Reading a charged helix surface: a nanobody against a LexA-type DNA-binding domain

The most distinctive residue of this site is a phenylalanine in a loop, an oily aromatic side chain among charged and polar neighbours. It belongs to the LexA repressor DNA-binding domain-containing protein from Chloroflexota, and the sequence used here may be one domain of it. Around that phenylalanine lie helices rich in glutamate, arginine and lysine, so a binder has to deal with both oil and charge.

Target sequence: MSDDNPKNRDRVFEFIVEYKREHDGTAPSIKEIAQSCFLSKSTVKHHLFMLEREKRIRVVGRRAIEVIGGSWDMPDDEG

The binder is a nanobody, a single antibody domain that usually makes contact through three loops, CDR1, CDR2 and CDR3. Its residues are numbered sequentially along the chain shown.

Starting nanobody: QVQLVESGGGLVQPGGSLRLSCAASGFTLSRYYLSWVRQAPGEGFEWVSSISRSGKIFDGDSAKGRFTTSRDDAKNTLYLQMSNLQPEDTGVYYCATYNPDAPEDTKRSWGQGTQVTVSS

Predicted starting complex, target first:
């Protein structure tokens, strides 16, 4: 089983985007991502790490993930 | 009272087509992320496709433009139109629902599955 498939990473990314849109910017938990994407929690953590290394997201805290370059990725990150 | 019932599976020759349906009762699908997931004999679950609350469709590699996922909120039903089926597509196809905002006992639901067999 290749859970490291880039298509799985894209699906994780898109779930984060949609979840944030529907939850006032709050990011989904690892459990919620795993349940929506049909991946193990460890595979989700791997994809989050890779997404951050690819500069598609930035993890800033619990349930706080910024989407880099998205329409809701506000340019207030000066502090 | 929450039920998901898949239908439309069966035996088909390679290259054939099937349309799967997943009808929900006891809740409104429009609030849920919807997915088709399949399981071949002796293997784990493989994600096939998903459709978000806003209607955005995500297709897995196995679909490769051969499968079309849709939802009809008026009929409270999820569909999977499968074309050009191959023996590798054989398995039990499940609809699965997820709403992170629903009460825990209705947050995730699975149907009992429908068998798709593509004979070589």

Structures and outcomes alike are computed by a prediction model, not measured, and may not reflect real binding. For the starting nanobody, the model cannot place the binder on the target reliably, so its contacts are unknown. Each mutation below is made on the running best, the best design so far.

What happens if CDR3 loses a negative charge through the mutation aspartate 101 to serine? Serine is smaller and uncharged, but still polar.

Result: predicted binding is reduced, and the running best keeps Asp101. Neither version has a reliable placement, so no contact can explain the drop. The loss of charge is one possible reason.

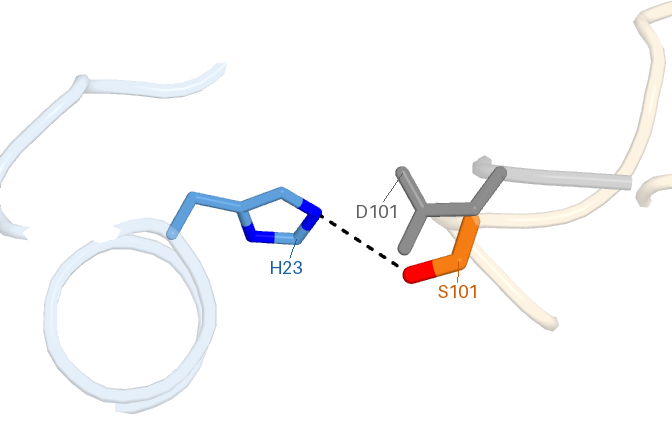
Close-up of aspartate 101 to serine near the target's His23, with the old side chain gray, the new one orange and the target residue blue. Dashes in these pictures mark polar contacts in a single prediction; the text goes by what most predictions agree on, which may be fewer bonds.

What if the same position becomes oily, with aspartate 101 to leucine, while glutamate 104 to aspartate shortens another acidic side chain in CDR3?

Result: predicted binding is reduced again, and neither mutation is kept. The placement remains uncertain before and after. Leucine removes a charge and the second mutation keeps one on a shorter arm, but the pair cannot show which change matters.

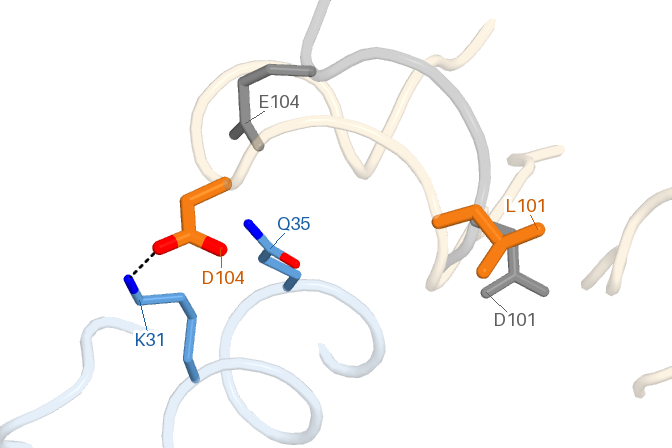
Close-up of aspartate 101 to leucine and glutamate 104 to aspartate, with the old binder laid onto the new pose and the target's Lys31 and Gln35 drawn.

Does CDR3 need the long, positive side chain at its far end? The next design tests arginine 108 to threonine, which is short and neutral.

Result: predicted binding is unchanged, so the running best stays as it is. With no reliable placement for either version, the contacts cannot say why this swap is tolerated.

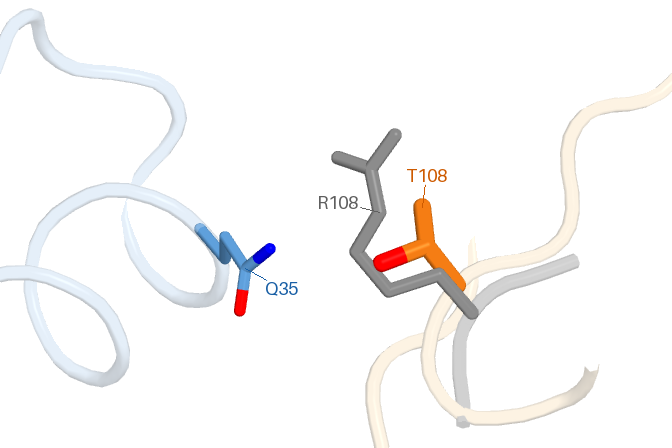
Close-up of arginine 108 to threonine, with the target's Gln35 drawn.

Now consider CDR2. What does serine 54 to tyrosine do, replacing a tiny polar side chain with a large aromatic one that still carries a hydroxyl?

Result: predicted binding is improved, and Tyr54 enters the running best. The old serine has no dependable contacts to compare, but the tyrosine is placed against the target's Glu18, Arg21 and Glu22, with a hydrogen bond to Glu22. A likely reason is that tyrosine offers both a broad surface and a polar group to this charged helix.

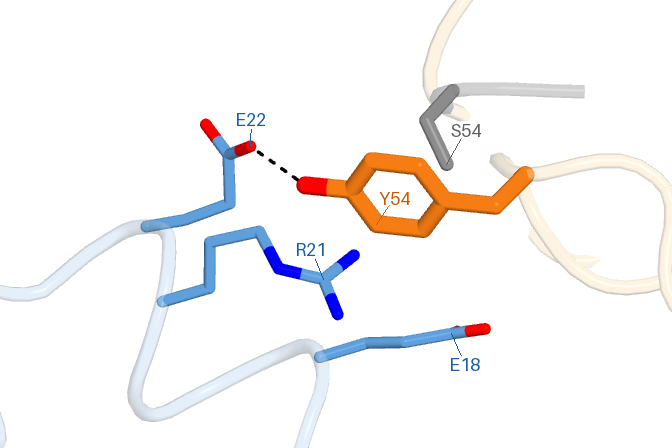
Close-up of serine 54 to tyrosine, with the target's Glu18, Arg21 and Glu22 drawn.

With contacts now visible, can two small serines be enlarged together? This design combines serine 35 to arginine in CDR1 with serine 52 to asparagine in CDR2.

Result: predicted binding is strongly reduced, and both serines stay. In the running best, Ser35 rests against the target's Phe38 and Ser52 hydrogen-bonds to Glu18; the variant has no reliable placement. A bulky charge facing Phe38 may be unwelcome, but the pair does not isolate either mutation.

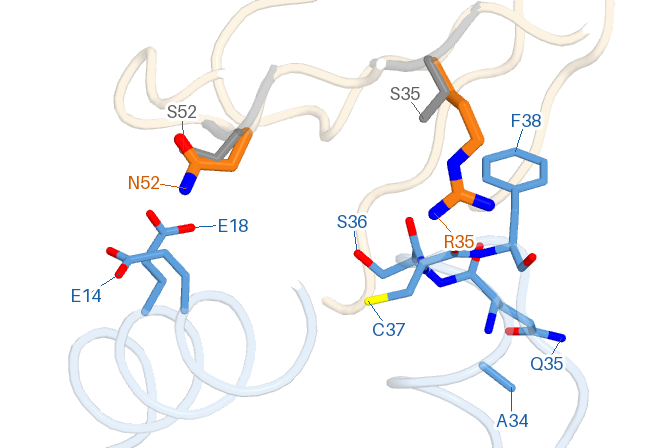
Close-up of serine 35 to arginine and serine 52 to asparagine, with the variant laid onto the earlier design's pose and the target's Glu14, Glu18, Ala34, Gln35, Ser36, Cys37 and Phe38 drawn.

How much does one hydroxyl matter? In CDR1, tyrosine 33 to phenylalanine keeps the aromatic ring and removes only that polar group.

Result: predicted binding is reduced, and Tyr33 remains. It lies against the target's Phe15 and Glu18 and hydrogen-bonds to Glu18, whereas the phenylalanine version is not placed reliably. In this version of the interface, losing the hydroxyl's hydrogen bond is a plausible cause.

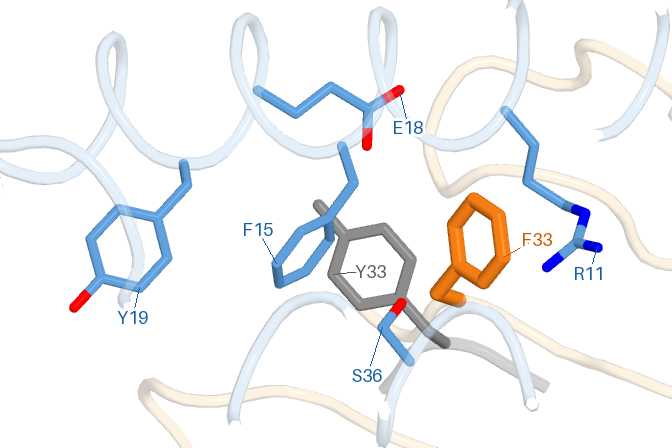
Close-up of tyrosine 33 to phenylalanine, with the target's Arg11, Phe15, Glu18, Tyr19 and Ser36 drawn.

Could a new negative charge help near a positive one? The mutation serine 50 to aspartate, in CDR2, sits close to the target's Arg11.

Result: predicted binding is strongly reduced, and Ser50 stays. The serine only grazes Arg11, and the aspartate version loses a dependable placement. Opposite charges might have been expected to suit each other, so the contacts do not explain this large drop.

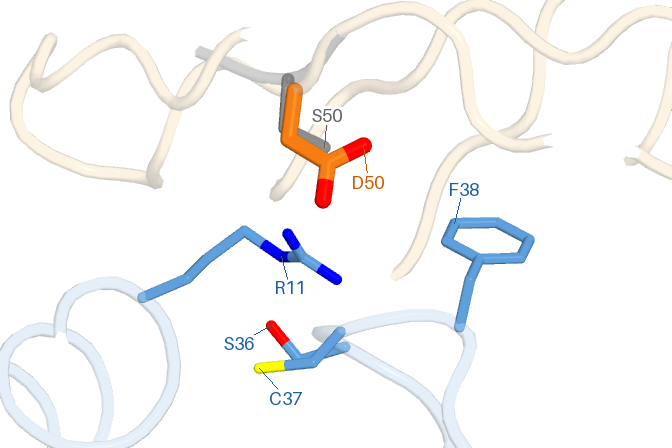
Close-up of serine 50 to aspartate, with the variant laid onto the earlier design's pose and the target's Arg11, Ser36, Cys37 and Phe38 drawn.

Back in CDR3, what if the positive charge is kept but its shape altered, with arginine 108 to lysine?

Result: predicted binding is unchanged, and the running best keeps Arg108. Both side chains lie against the target's Gln35. Their shared length and positive charge probably let one stand in for the other.

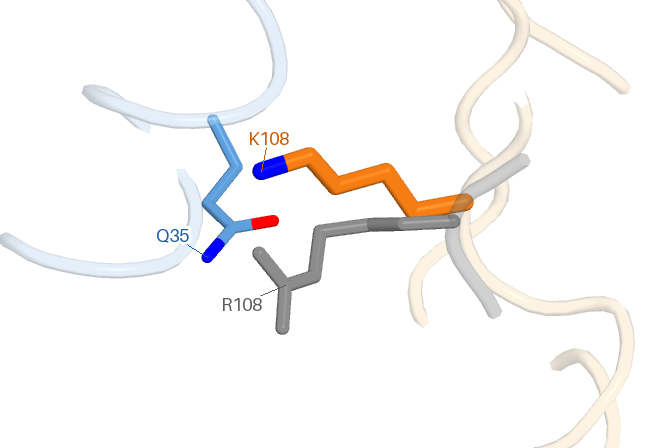
Close-up of arginine 108 to lysine, with the target's Gln35 drawn.

In CDR2, arginine 53 lies near two acidic residues of the target. Is it needed, or can arginine 53 to alanine trim it away?

Result: predicted binding is strongly reduced, and Arg53 stays. It makes only slight contact with Glu18 and Glu22, yet the alanine version has no reliable placement. Alanine may simply be too short to reach the helix, though such light contact does not fully account for the size of the loss.

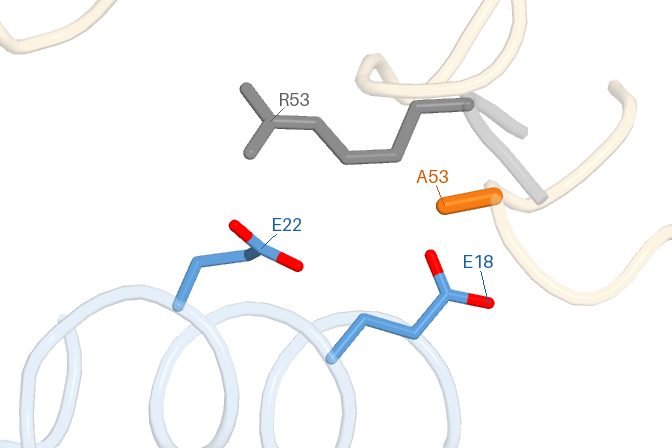
Close-up of arginine 53 to alanine, with the target's Glu18 and Glu22 drawn.

Will another polar ring serve beside it? The next design makes tyrosine 54 to histidine, a smaller ring without a hydroxyl.

Result: predicted binding is reduced, and Tyr54 remains. The tyrosine covers parts of Glu18, Arg21 and Glu22 and hydrogen-bonds to Glu22; histidine leaves the binder without a dependable placement. The smaller ring and missing hydroxyl may both count.

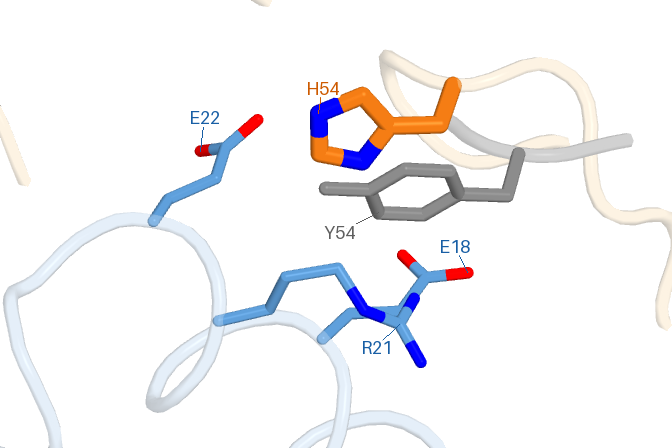
Close-up of tyrosine 54 to histidine, with the target's Glu18, Arg21 and Glu22 drawn.

What if a hydrogen bond is traded for an oily surface? In CDR2, serine 52 to phenylalanine gives up a small polar group for a large aromatic ring.

Result: predicted binding is improved, and Phe52 joins the running best. Serine's hydrogen bond to Glu18 disappears, but the ring now lies against the target's Arg11, Glu14, Phe15 and Glu18. The wider contact, including an aromatic partner in Phe15, probably outweighs the lost bond.

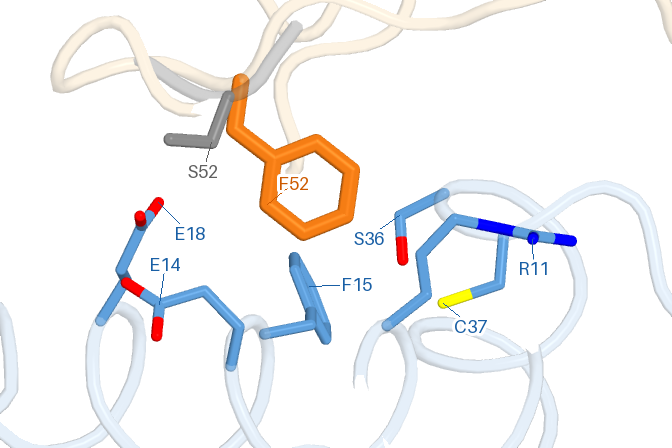
Close-up of serine 52 to phenylalanine, with the target's Arg11, Glu14, Phe15, Glu18, Ser36 and Cys37 drawn.

Position 53 returns with a different question. Can an uncharged but sizeable side chain work there, through arginine 53 to leucine?

Result: predicted binding is improved, and Leu53 is carried forward. Arginine only skims Glu18 and Glu22; leucine rests against Glu22, while its backbone hydrogen-bonds to Glu18. Size seems to matter more than positive charge here. CDR3 also shifts: Asp101 meets His23, Glu104 forms a salt bridge with Lys31, and Arg108 hydrogen-bonds to the backbone of Gln35. In exchange, Tyr54 no longer lies against Glu22, though its hydrogen bond remains, and Ala96 loses its packing with Phe38.

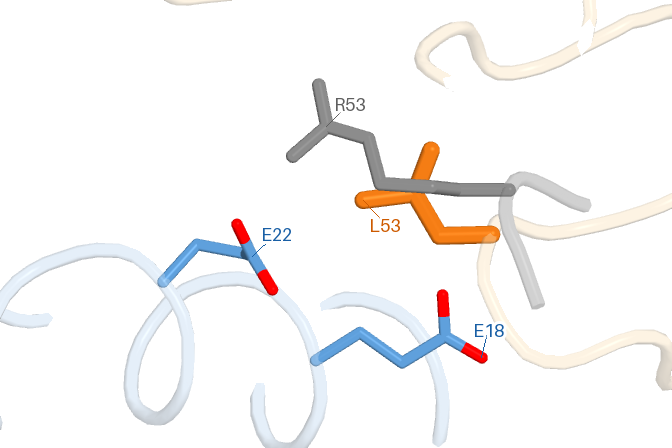
Close-up of arginine 53 to leucine, with the target's Glu18 and Glu22 drawn.

Would a still larger side chain do more? This design pairs leucine 53 to tyrosine in CDR2 with aspartate 101 to alanine in CDR3.

Result: predicted binding is strongly reduced, and both original residues stay. Leu53 has its contacts with Glu18 and Glu22, and Asp101 both touches and hydrogen-bonds to His23. The variant has no reliable placement. Alanine cannot replace aspartate's polar contact, but the share of the loss due to each mutation is unknown.

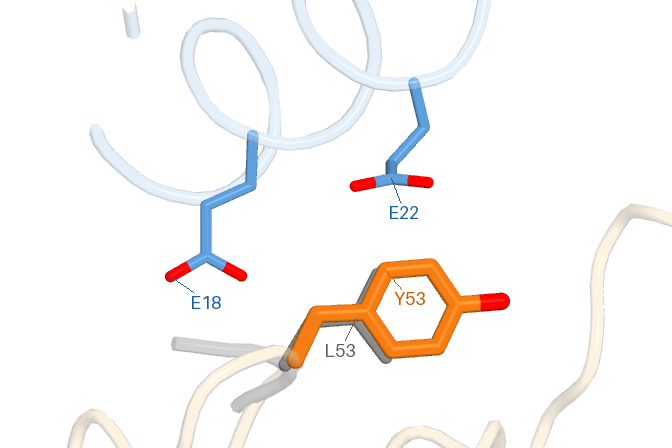
Close-up of leucine 53 to tyrosine, with the target's Glu18 and Glu22 drawn.

Now that its neighbours have changed, is the large ring at position 54 still useful? The test is tyrosine 54 to serine.

Result: predicted binding is reduced, and Tyr54 stays. Serine gains hydrogen bonds to Glu18 from both its side chain and its backbone, but tyrosine's contact with Arg21 and hydrogen bond to Glu22 are gone. Tyr33 also stops lying against Glu18. The lost aromatic surface probably costs more than the new bonds return.

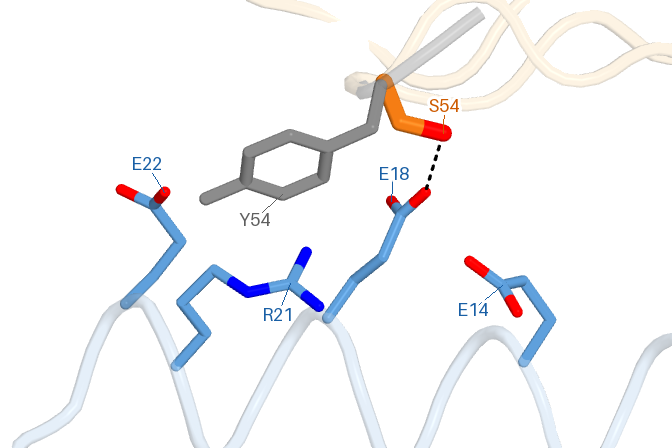
Close-up of tyrosine 54 to serine, with the target's Glu14, Glu18, Arg21 and Glu22 drawn.

How does the interface respond to phenylalanine 58 to glutamate in CDR2, made together with arginine 108 to threonine in CDR3?

Result: predicted binding is strongly reduced, and neither mutation is kept. Phe58 lies against the target's Asp10, Arg11 and Glu14, while glutamate puts a negative charge close to Asp10. Arg108 loses its contact with Phe38 and its hydrogen bond to the backbone of Gln35, and Tyr33 loses its bond to Glu18. Charge repulsion is a plausible contributor, but the two mutations are not separated.

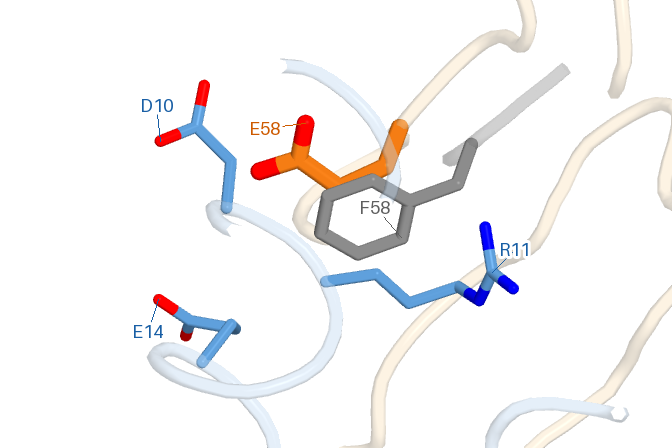
Close-up of phenylalanine 58 to glutamate, with the target's Asp10, Arg11 and Glu14 drawn.

Does the tyrosine hydroxyl in CDR1 still matter? This design repeats tyrosine 33 to phenylalanine, now with alanine 96 to serine in CDR3.

Result: predicted binding is improved, and both mutations enter the running best. Phe33 keeps its contact with Phe15 and Glu18 but loses the hydrogen bond to Glu18. Ala96 only brushes Phe38, and Ser96 has no steady contact. These changes do not explain the gain, nor show which mutation brings it. Position 33 may depend on its surroundings, since Phe52 and Leu53 now also meet Glu18.

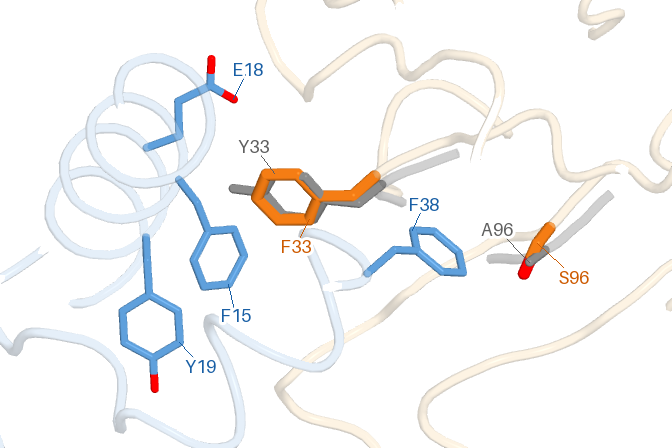
Close-up of tyrosine 33 to phenylalanine and alanine 96 to serine, with the target's Phe15, Glu18, Tyr19 and Phe38 drawn.

What about residues that do not touch the target? Tyrosine 32 to arginine in CDR1 is combined with isoleucine 57 to threonine in CDR2.

Result: predicted binding is unchanged, and the running best stays as it is. None of the four side chains has a steady target contact, which fits the flat outcome. Pro100 does lose its contact with Glu32, without a visible penalty.

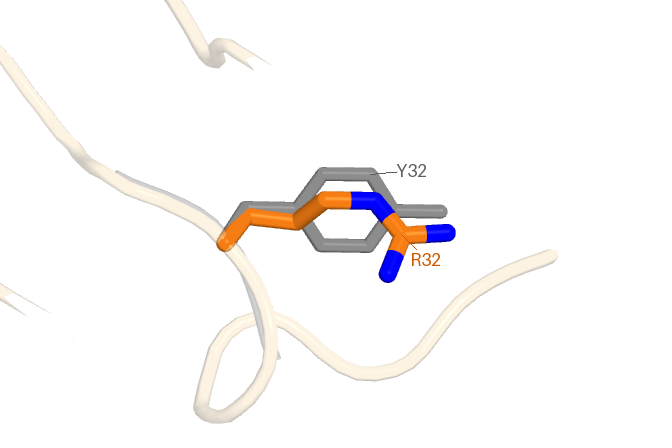
Close-up of tyrosine 32 to arginine, with no target residue near enough to be drawn.

The best design overall therefore carries Phe33, Phe52, Leu53, Tyr54 and Ser96, and its predicted binding is far better than that of the starting nanobody.

Final nanobody: QVQLVESGGGLVQPGGSLRLSCAASGFTLSRYFLSWVRQAPGEGFEWVSSIFLYGKIFDGDSAKGRFTTSRDDAKNTLYLQMSNLQPEDTGVYYCSTYNPDAPEDTKRSWGQGTQVTVSS

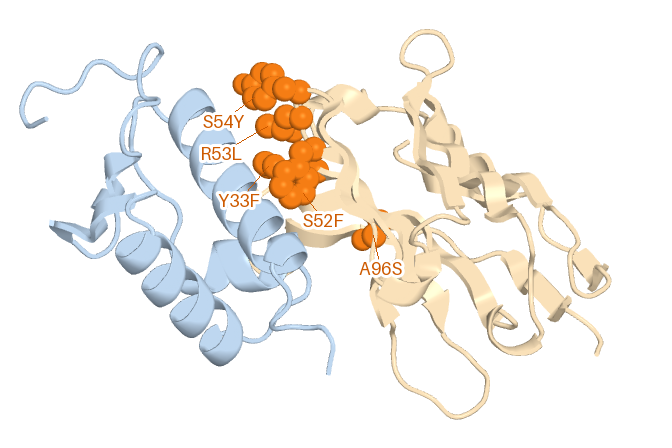
The whole final complex, with the target pale blue, the binder pale orange and the side chains that differ from the start shown as orange spheres.

What does this target want from a binder? The predictions favor a CDR2 that covers the charged helix with sizeable side chains. Position 52 suits an aromatic ring against Phe15 and its neighbours. Position 53 suits leucine, while alanine fails in an earlier background. Position 54 favors tyrosine over both serine and histidine. Phe58 adds another oily contact, and Lys56 forms a salt bridge with Glu14.

Position 33 keeps an aromatic ring throughout, but the value of its hydroxyl varies with the surrounding design. Around Phe38, the final model gathers Ser35, Val37, Trp47, Arg108 and Trp110.

In CDR3, the predictions favor keeping Asp101, which meets His23; every design that replaces it does worse, though only serine is tested alone. Charge pairing also appears between Glu104 and Lys31 and between Lys107 and Glu32. Position 108 accepts lysine, and threonine is harmless alone at the start, before the later contacts form.

The clearest single warning is against aspartate at position 50. Glutamate at 58 and arginine at 35 also look risky, but each is tested only alongside another mutation.